# Antibody Fv variants against an MmcQ/YjbR family DNA-binding protein

The target is a DNA-binding protein of the MmcQ/YjbR family from Actinomycetes.

Target sequence: MGRSCRAVLSVGWLSVSAMTLDDVIAHCLAKPGAEESYPWGDEELVCKVGGKAFAFIGLSAKTVGVKSGVDAEDAAEWRDRFPDDITVSAYIGRYGWNRVDLGGRVPEDDVRELLDRSYDAIVAKLPKSKRPVV

Starting Fv: VH: EVQLVQSGAEVKKPGESLKISCKGSGYDFIKHSIGWVRQMPGKGLEWMGIIYFLAGHIRYSPSFQGQVTISADKSITTAYLQWSSLKASDTAMYYCARRDKDDGNAGAYWGQGTLVTVSS VL: DIVMTQTPLSSPVTLGQPASISCRSSQSVYPDLHGDVLSWLQQRPGQPPRLLIYKVSNRVSGVPDRFSGSGAGTDFTLKISRVEAEDVGVYYCMQNVQSPYTFGGGTKVEIK

The predicted pose of the binder on its target:
């Protein structure tokens, strides 16, 4: 048996390593209609679509805030899976926002999913006239 | 304290290149973006673009995209504004400005200005 | 782009009298979070601009208390309660939240 399922799994595990700050920024700003803003200074990049935030990127803290559910209870599933690296976002956690530590152990594929779901949730709430053209 | 010191006035001919500088001191240079503002003689202020050091991005006002180049040398805490081929319409005062660290306000600190005169 | 519209273009004021400058933005700056981010700049003759007011109403250290900012949404005001000779210059509103950053057209305050 010349090929090992373990070798394929090892490649798969390597592809799920943590997403870098630069990768998160690029992923967010590549979204249709994404807007770059710094409303509270250069240390927090706020990515918006249709004038609404979908990601809060802590550039010095190396974190990202994302809408992870409709409320805090719904968003808790992500915190239960990654209790050391995903926490409740300050002020907006009751609206389903979590803060992801990018220096931690959250796999790249899960960070991408969180970013994608946050973007999609915000777009779904926009008036049709403010939704990006896809 | 916090200072932005710009290079001196320039007198140039159309078609010449130019690179002007803005040196920041008295603060952590890479934690604060540097913006460039044009003021044509007798006119108001026009935002040209900004370099965001922490994000690693350079963004231009649409009116200036492709007309100028913004850059920096972090090792000497200096930002640059540069033209490859000046036009007479580039005659203006050019300011650099730094955002306030506490609330992101552009224009908390301004350089003294660099007068650029482009004439035959 | 967020368009910033300032009125009046010129405000000749008798020394000691109040001045009021209006700024209207074409859309709210950061409407899905609390707090508008709107700045006011002063440019005295022959000088670079300087920041007077940030976040609508906060005076920069060293700015006299005769300067006050107010407003919300898309409508903002700078008031000078008693104009002094040193207040002569051009005043600009600015948004620096959403690129491209934009300025109002300016209001010239002068003594008459």
């Amino acid at each position: 048996m010349g090929r090992s399922c373990r070798a394929v799994l090892s490649v798969g595990w390597l592809s799920v390593s943590a997403m870098t700050l630069d990768d998160v920024i690029a992923h967010c700003l590549a979204k249709p209609g994404a807007e770059e803003s710094y409303p509270w200074g250069d240390e927090e990049l706020v990515c918006k679509v249709g004038g609404k935030a979908f990601a809060f990127i802590g550039l010095s803290a190396k974190t990202v805030g994302v809408k992870s559910g409709v409320d805090a209870e719904d968003a808790a599933e992500w915190r239960d899976r990654f209790p050391d690296d995903i926490t409740v976002s300050a002020y907006i956690g009751r609206y389903g926002w979590n803060r992801v530590d990018l220096g931690g152990r959250v796999p790249e594929d899960d960070v991408r999913e969180l970013l994608d779901r946050s973007y999609d949730a915000i777009v779904a709430k926009l008036p049709k006239s403010k939704r990006p053209v896809v | 304290e916090v200072q932005l010191v710009q290079s001196g006035a320039e007198v140039k001919k159309p078609g010449e290149s130019l690179k002007i500088s803005c040196k920041g001191s008295g603060y952590d240079f890479i934690k604060h973006s540097i913006g460039w503002v044009r003021q044509m003689p007798g006119k108001g202020l026009e935002w040209m673009g900004i370099i965001y050091f922490l994000a690693g991005h350079i963004r231009y006002s649409p009116s200036f995209q492709g007309q100028v180049t913004i850059s920096a040398d972090k090792s000497i805490t200096t930002a640059y504004l540069q033209w490859s081929s000046l036009k007479a319409s580039d005659t203006a005062m050019y300011y650099c400005a730094r955002r306030d660290k506490d609330d992101g306000n552009a224009g908390a600190y301004w350089g003294q200005g660099t007068l650029v005169t482009v004439s035959s | 782009d967020i368009v910033m519209t300032q009125t009046p273009l010129s405000s000749p004021v008798t020394l000691g009298q109040p001045a009021s400058i209006s700024c209207r933005s074409s859309q709210s700056v950061y409407p899905d979070l609390h707090g508008d981010v709107l700045s006011w700049l002063q440019q005295r003759p022959g000088q670079p601009p300087r920041l007077l007011i940030y976040k609508v109403s906060n005076r920069v250290s060293g700015v006299p208390d005769r300067f006050s900012g107010s407003g919300a949404g898309t409508d903002f005001t700078l008031k000078i309660s008693r104009v002094e000779a040193e207040d002569v210059g051009v005043y600009y509103c600015m948004q620096n939240v959403q690129s491209p950053y934009t300025f109002g057209g300016g209001t010239k305050v002068e003594i008459k």

All structures and effects described here are computed from predicted complexes and their interfaces, not measured.

## The light-chain loops

L:Ser99His, in CDR-L3, is predicted to be helpful relative to the starting Fv. (H: and L: mark the binder's heavy and light chains, target residues have no prefix, and each chain is numbered sequentially.) Both serine and histidine only graze Glu36 of the target, so the contacts do not explain the gain. This mutant becomes the running best.

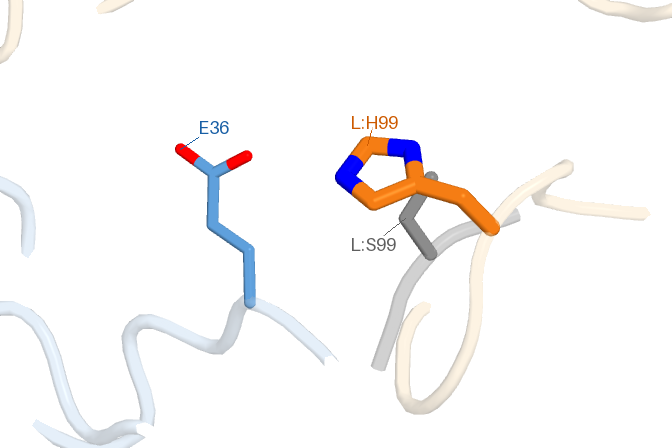
L:Ser99His beside target Glu36, with the old side chain in gray, the new one in orange and the target in blue. The close-ups each come from a single predicted structure, whose polar contacts are dashed; the text counts only contacts that most of the models share.

Predicted binding is improved by L:His34Val, in CDR-L1, and the mutation is carried forward. The histidine lies against Pro39 and Trp40 and hydrogen-bonds to the latter, whereas valine keeps just the nonpolar contact with Trp40. Contacts of L:Leu33 with Trp40 and of L:Gln98 with Glu35 also disappear. A compact hydrophobic side chain may suit the tryptophan's surroundings well enough to outweigh these losses.

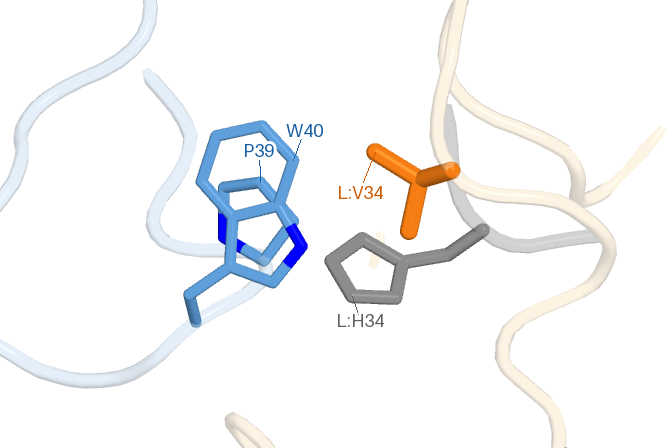
L:His34Val with target Pro39 and Trp40.

L:Pro31Asp, in the same loop, is predicted to be helpful and joins the running best. Proline rests against Pro39, while aspartate forms a salt bridge with Lys48. Further salt bridges appear from L:Asp32 to Lys48 and from H:Lys31 to Glu43, although L:Asp32 loses its packing with Lys52 and L:Leu33 leaves Ile92. The gain could come from the new charge pairs or from replacing a rigid proline with a small polar residue, and this mutant cannot separate the two.

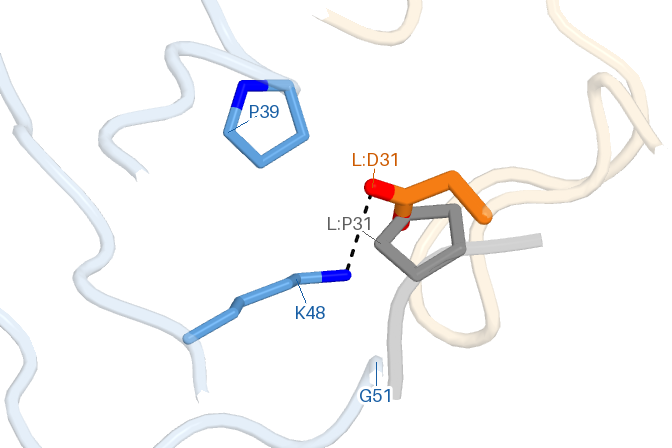
L:Pro31Asp with target Pro39, Lys48 and Gly51.

## CDR-H3 and the target loop around Gly41

H:Arg99Phe is predicted to be very harmful and is not kept. The arginine lies along Tyr38, hydrogen-bonds to its backbone and forms a salt bridge with Asp42. Phenylalanine makes no stable contact with the target. Its ring offers neither a positive charge nor a hydrogen-bond donor, which probably explains why it cannot replace arginine beside this acidic loop.

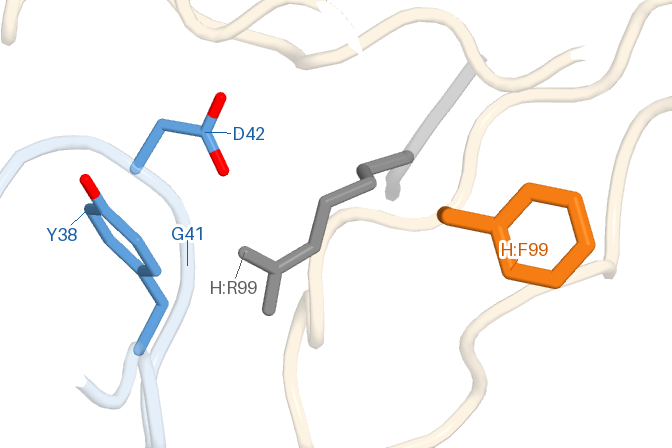
H:Arg99Phe with target Tyr38, Gly41 and Asp42.

With H:Gly104Ile, predicted binding is essentially unchanged, so the running best retains glycine. The glycine sits at the fringe of Tyr38 and Gly41. Isoleucine reaches Pro39, while L:His99 loses its contact with Glu36. There appears to be room for a branched side chain here, but filling it brings no net benefit.

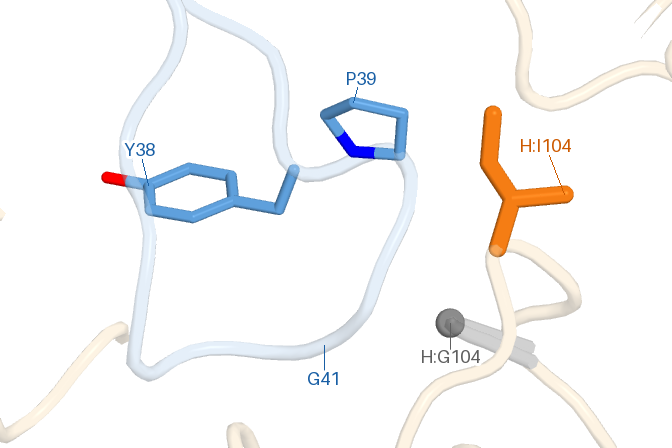
H:Gly104Ile with target Tyr38, Pro39 and Gly41.

H:Lys101His is predicted to be harmless, but it offers no advantage and is not adopted. Lysine brushes Trp40 and Gly41, and histidine brushes only Gly41. The lysine has no acidic partner on the target, so giving up its charge presumably costs little.

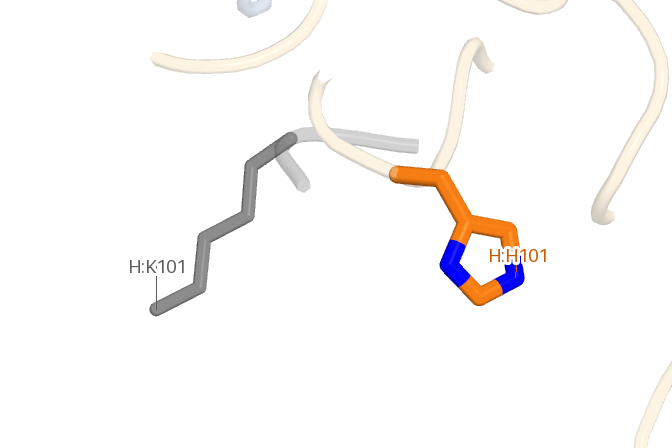
H:Lys101His, with the old binder laid onto the new pose and no target residue near enough to draw.

H:Asp100Tyr leaves predicted binding about the same, and aspartate stays. Its marginal contact with Gly41 is lost, and the tyrosine finds no consistent partner. Although this position directly follows H:Arg99, it seems to contribute little to the interface.

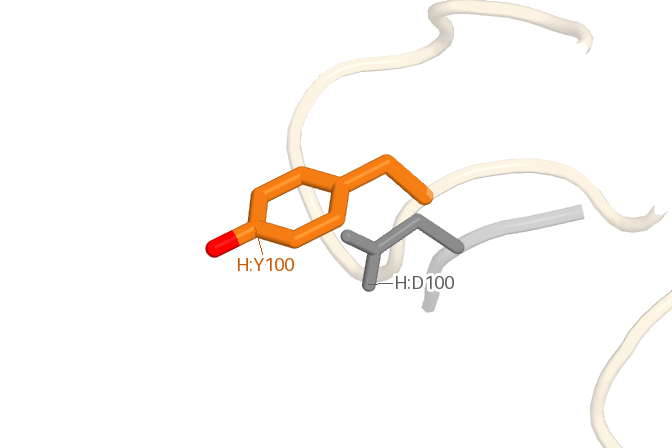
H:Asp100Tyr, with no target residue near enough to draw.

## CDR-L1 and CDR-H2

Predicted binding is sharply reduced by L:Asp31Tyr, and the mutant is set aside. In place of the salt bridge to Lys48, tyrosine hydrogen-bonds to Ser37 and spreads across Ser37, Pro39, Val46 and Lys48. Its neighbors rearrange as well: L:Asp32 loses its bridge to Lys48, L:Leu33 exchanges Val46 for Ile92, L:His99 leaves Glu36, and the L:Val97 backbone gains a hydrogen bond to Lys48. The bulky ring may force the light chain into a poorer fit, even though the ring itself touches more of the target.

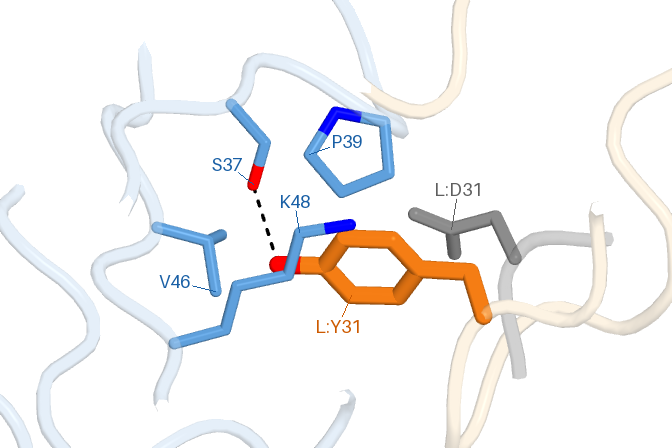
L:Asp31Tyr with target Ser37, Pro39, Val46 and Lys48.

H:Leu54Gln, in CDR-H2, is predicted to be strongly harmful, so leucine is retained. Leucine sits against Glu43 and Leu59. Glutamine still meets Leu59, but it exchanges Glu43 for Asp42 and hydrogen-bonds to Ser60, and the L:His99 contact with Glu36 is lost. A polar amide is probably a poor partner for the hydrophobic Leu59, and the new hydrogen bond may not repay the cost of removing water from it.

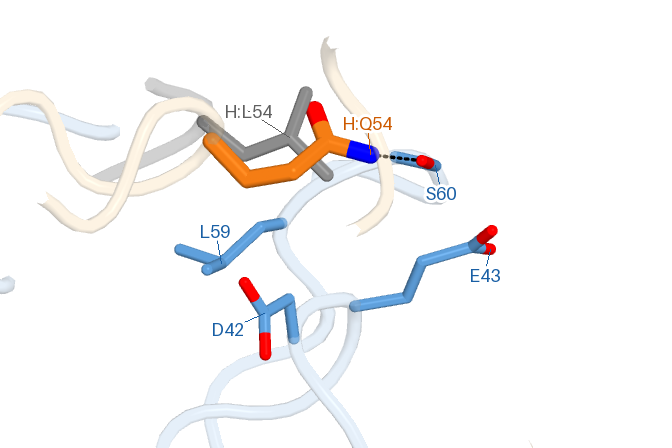
H:Leu54Gln with target Asp42, Glu43, Leu59 and Ser60.

At the same position, H:Leu54Tyr reduces predicted binding, though less severely, and is also dropped. Tyrosine preserves the contacts with Glu43 and Leu59 and extends to Asp42 and Ser60, while L:His99 again parts from Glu36. Together, the two mutants suggest that this site prefers a nonpolar side chain of moderate size, which a large ring imitates better than an amide does.

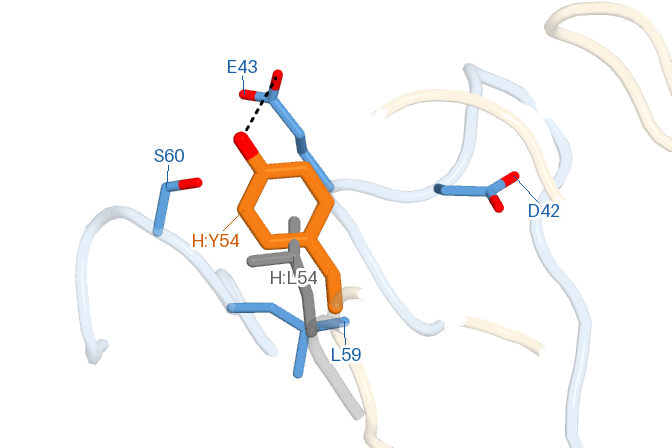
H:Leu54Tyr with target Asp42, Glu43, Leu59 and Ser60.

L:Asp31Ser, in CDR-L1, is predicted to be harmless, and without a gain the running best keeps aspartate. Serine only skims Lys48, and the salt bridges to that lysine from both this position and L:Asp32 vanish. L:Leu33 picks up Pro39, and L:His99 loses Glu36. The bridges to Lys48 therefore look dispensable. What aspartate and serine share, unlike proline and tyrosine, is being both small and polar, and that is the likelier requirement.

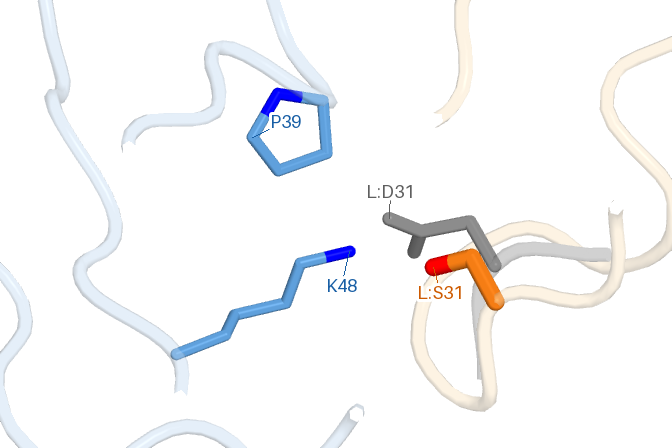
L:Asp31Ser with target Pro39 and Lys48.

With H:His57Arg, in CDR-H2, predicted binding is improved, and the mutant becomes the running best. Histidine hydrogen-bonds to Glu36, on a target strand. Arginine turns this into a salt bridge and also reaches Leu29, on a helix. H:Ala55 gains contact with Leu59, while L:His99 loses Glu36. Arginine's length and stable positive charge plausibly let it serve the acidic residue and the nearby hydrophobic surface at once.

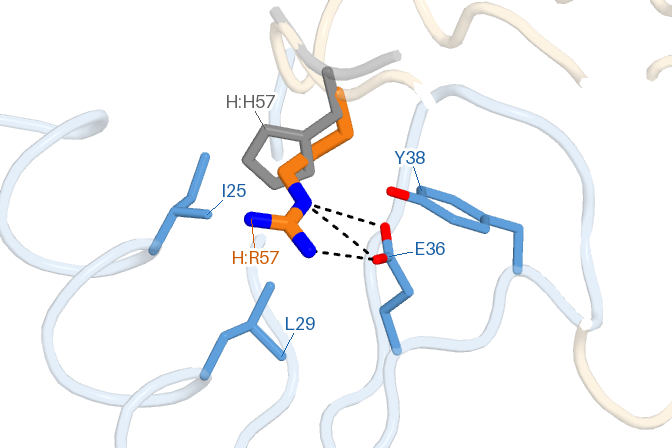
H:His57Arg with target Ile25, Leu29, Glu36 and Tyr38.

H:Tyr52Gln leaves predicted binding effectively unchanged and is not carried forward. Tyrosine leans on Tyr38 of the target. Glutamine keeps that contact and adds hydrogen bonds to the side chain and backbone of Asp42. Nearby, H:Arg99 settles against Gly41 and Asp42 but loses its hydrogen bond to the Tyr38 backbone, H:Ala55 leaves Tyr38, and H:Gly104 forms a backbone hydrogen bond with Pro39. The gains and losses appear to cancel.

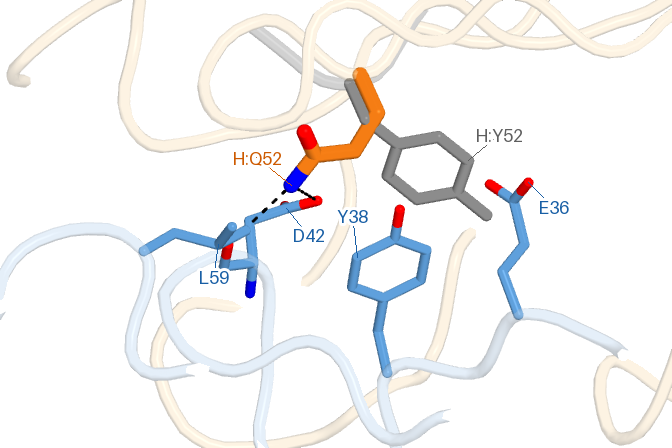
H:Tyr52Gln with target Glu36, Tyr38, Asp42 and Leu59.

## The CDR-H3 loop beyond H:Lys101

H:Asp103Tyr is predicted to be harmless but no better, so aspartate remains. The aspartate lies just within reach of Pro39, and tyrosine has no lasting contact. H:Asn105 gains hydrogen bonds to the backbones of Tyr38, Pro39 and Gly41, while H:Arg99 loses its hold on Tyr38. CDR-H3 seems to trade one way of gripping the target loop for another of similar value.

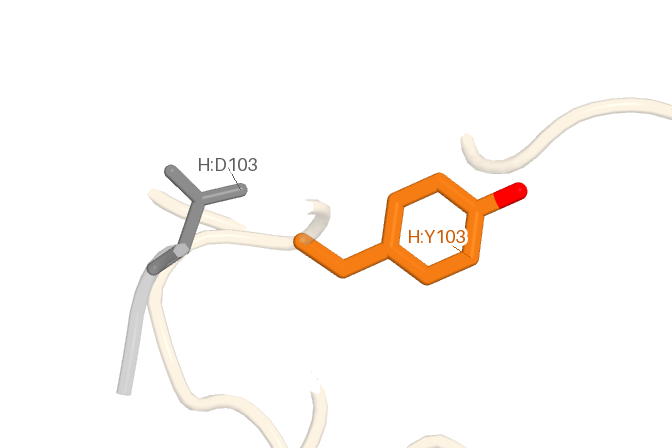
H:Asp103Tyr, with the old binder laid onto the new pose and no target residue close enough to show.

Predicted binding is about the same with H:Ala108Gly, and the running best keeps alanine. Neither residue engages the target consistently. L:His99 regains its contact with Glu36, which has now come and gone in mutants with very different outcomes and probably matters little.

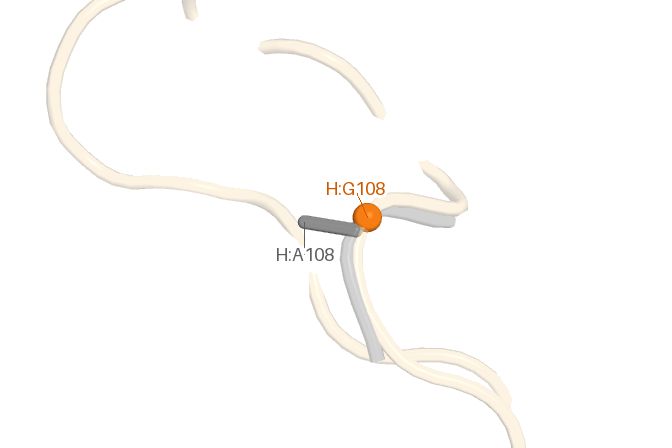
H:Ala108Gly, with no target residue close enough to show.

## Charged residues on the target strands

H:Arg59Tyr, in CDR-H2, is predicted to be harmful and is not kept. Arginine lies against Glu36 and forms a salt bridge with it, whereas tyrosine makes no persistent contact. H:Arg57 gains packing against Glu36, but the bridge between H:Lys31 and Glu43 is lost. Glu36 appears to be better served by both arginines than by H:Arg57 alone, although the loss at Glu43 may contribute.

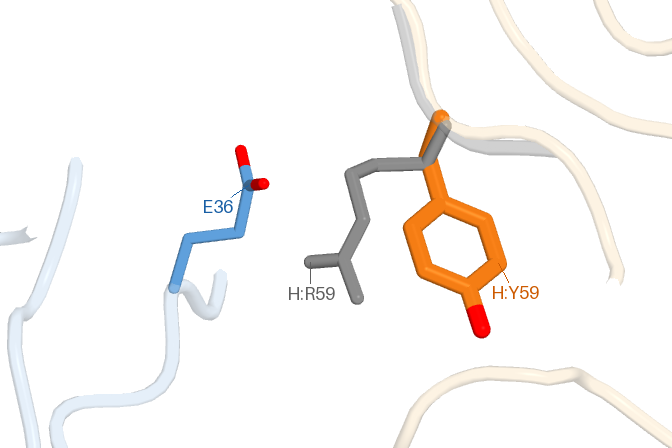
H:Arg59Tyr with target Glu36.

L:Asp32His, in CDR-L1, leaves predicted binding essentially unchanged and is not adopted. In the running best, the aspartate forms salt bridges with Lys48 and Lys52, while histidine simply rests against Lys52. As with L:Asp31Ser, charge pairing with these lysines seems to add little, perhaps because water competes well for such flexible side chains.

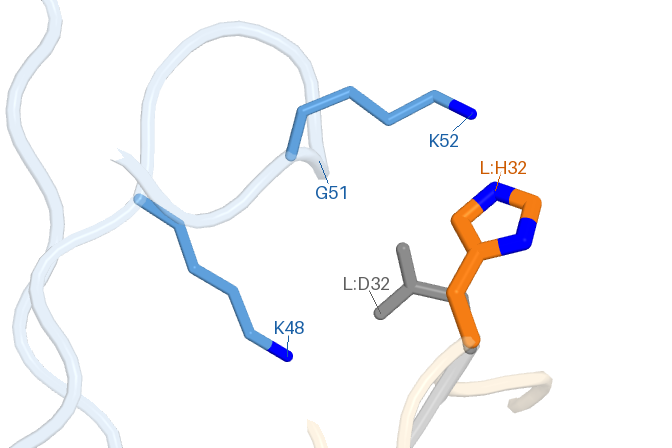
L:Asp32His with target Lys48, Gly51 and Lys52.

## The interface as a whole

The overall best design combines L:Ser99His, L:His34Val, L:Pro31Asp and H:His57Arg. Its interface is confidently modelled, and its predicted binding is greatly improved over that of the starting Fv.

Final Fv: VH: EVQLVQSGAEVKKPGESLKISCKGSGYDFIKHSIGWVRQMPGKGLEWMGIIYFLAGRIRYSPSFQGQVTISADKSITTAYLQWSSLKASDTAMYYCARRDKDDGNAGAYWGQGTLVTVSS VL: DIVMTQTPLSSPVTLGQPASISCRSSQSVYDDLVGDVLSWLQQRPGQPPRLLIYKVSNRVSGVPDRFSGSGAGTDFTLKISRVEAEDVGVYYCMQNVQHPYTFGGGTKVEIK

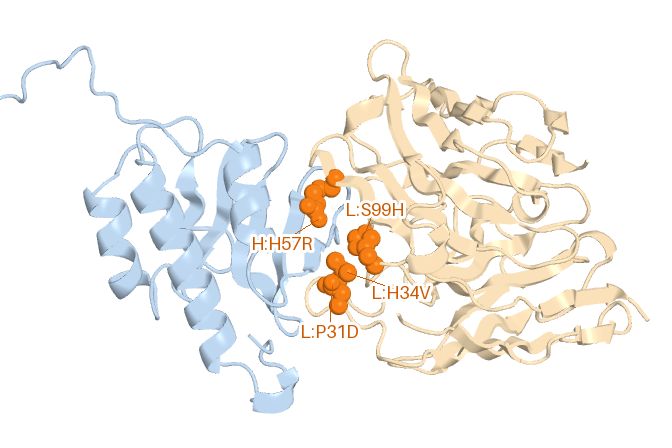
The whole final complex, with the target in pale blue, the binder in pale orange and the side chains that differ from the start as orange spheres.

Against this target, the predictions favor a heavy chain that presents positive charge to acidic residues. H:Arg99 holds Asp42 and the Tyr38 backbone, while H:Arg57 and H:Arg59 converge on Glu36. They also favor a medium-sized hydrophobic side chain, H:Leu54, against Leu59. H:Lys31 pairs with Glu43 and H:Ser33 hydrogen-bonds to Asp42, but no mutant tests either position directly.

On the light chain, the predictions favor the compact, nonpolar L:Val34 beside Pro39 and Trp40, and a small polar residue, aspartate or serine, at L:31. Histidine is preferred to serine at L:99, for no clear structural reason. Salt bridges to Lys48 and Lys52 appear optional, H:52 accepts tyrosine or glutamine, and the CDR-H3 positions tested other than H:99 tolerate their mutations without gain.

The changes to avoid, according to the predictions, are aromatic replacements for H:Arg99 or H:Arg59, a polar or oversized residue at H:54, and a bulky ring at L:31. At those last two sites, a side chain that suits the local size and polarity is expected to bind better than one that merely touches more of the target.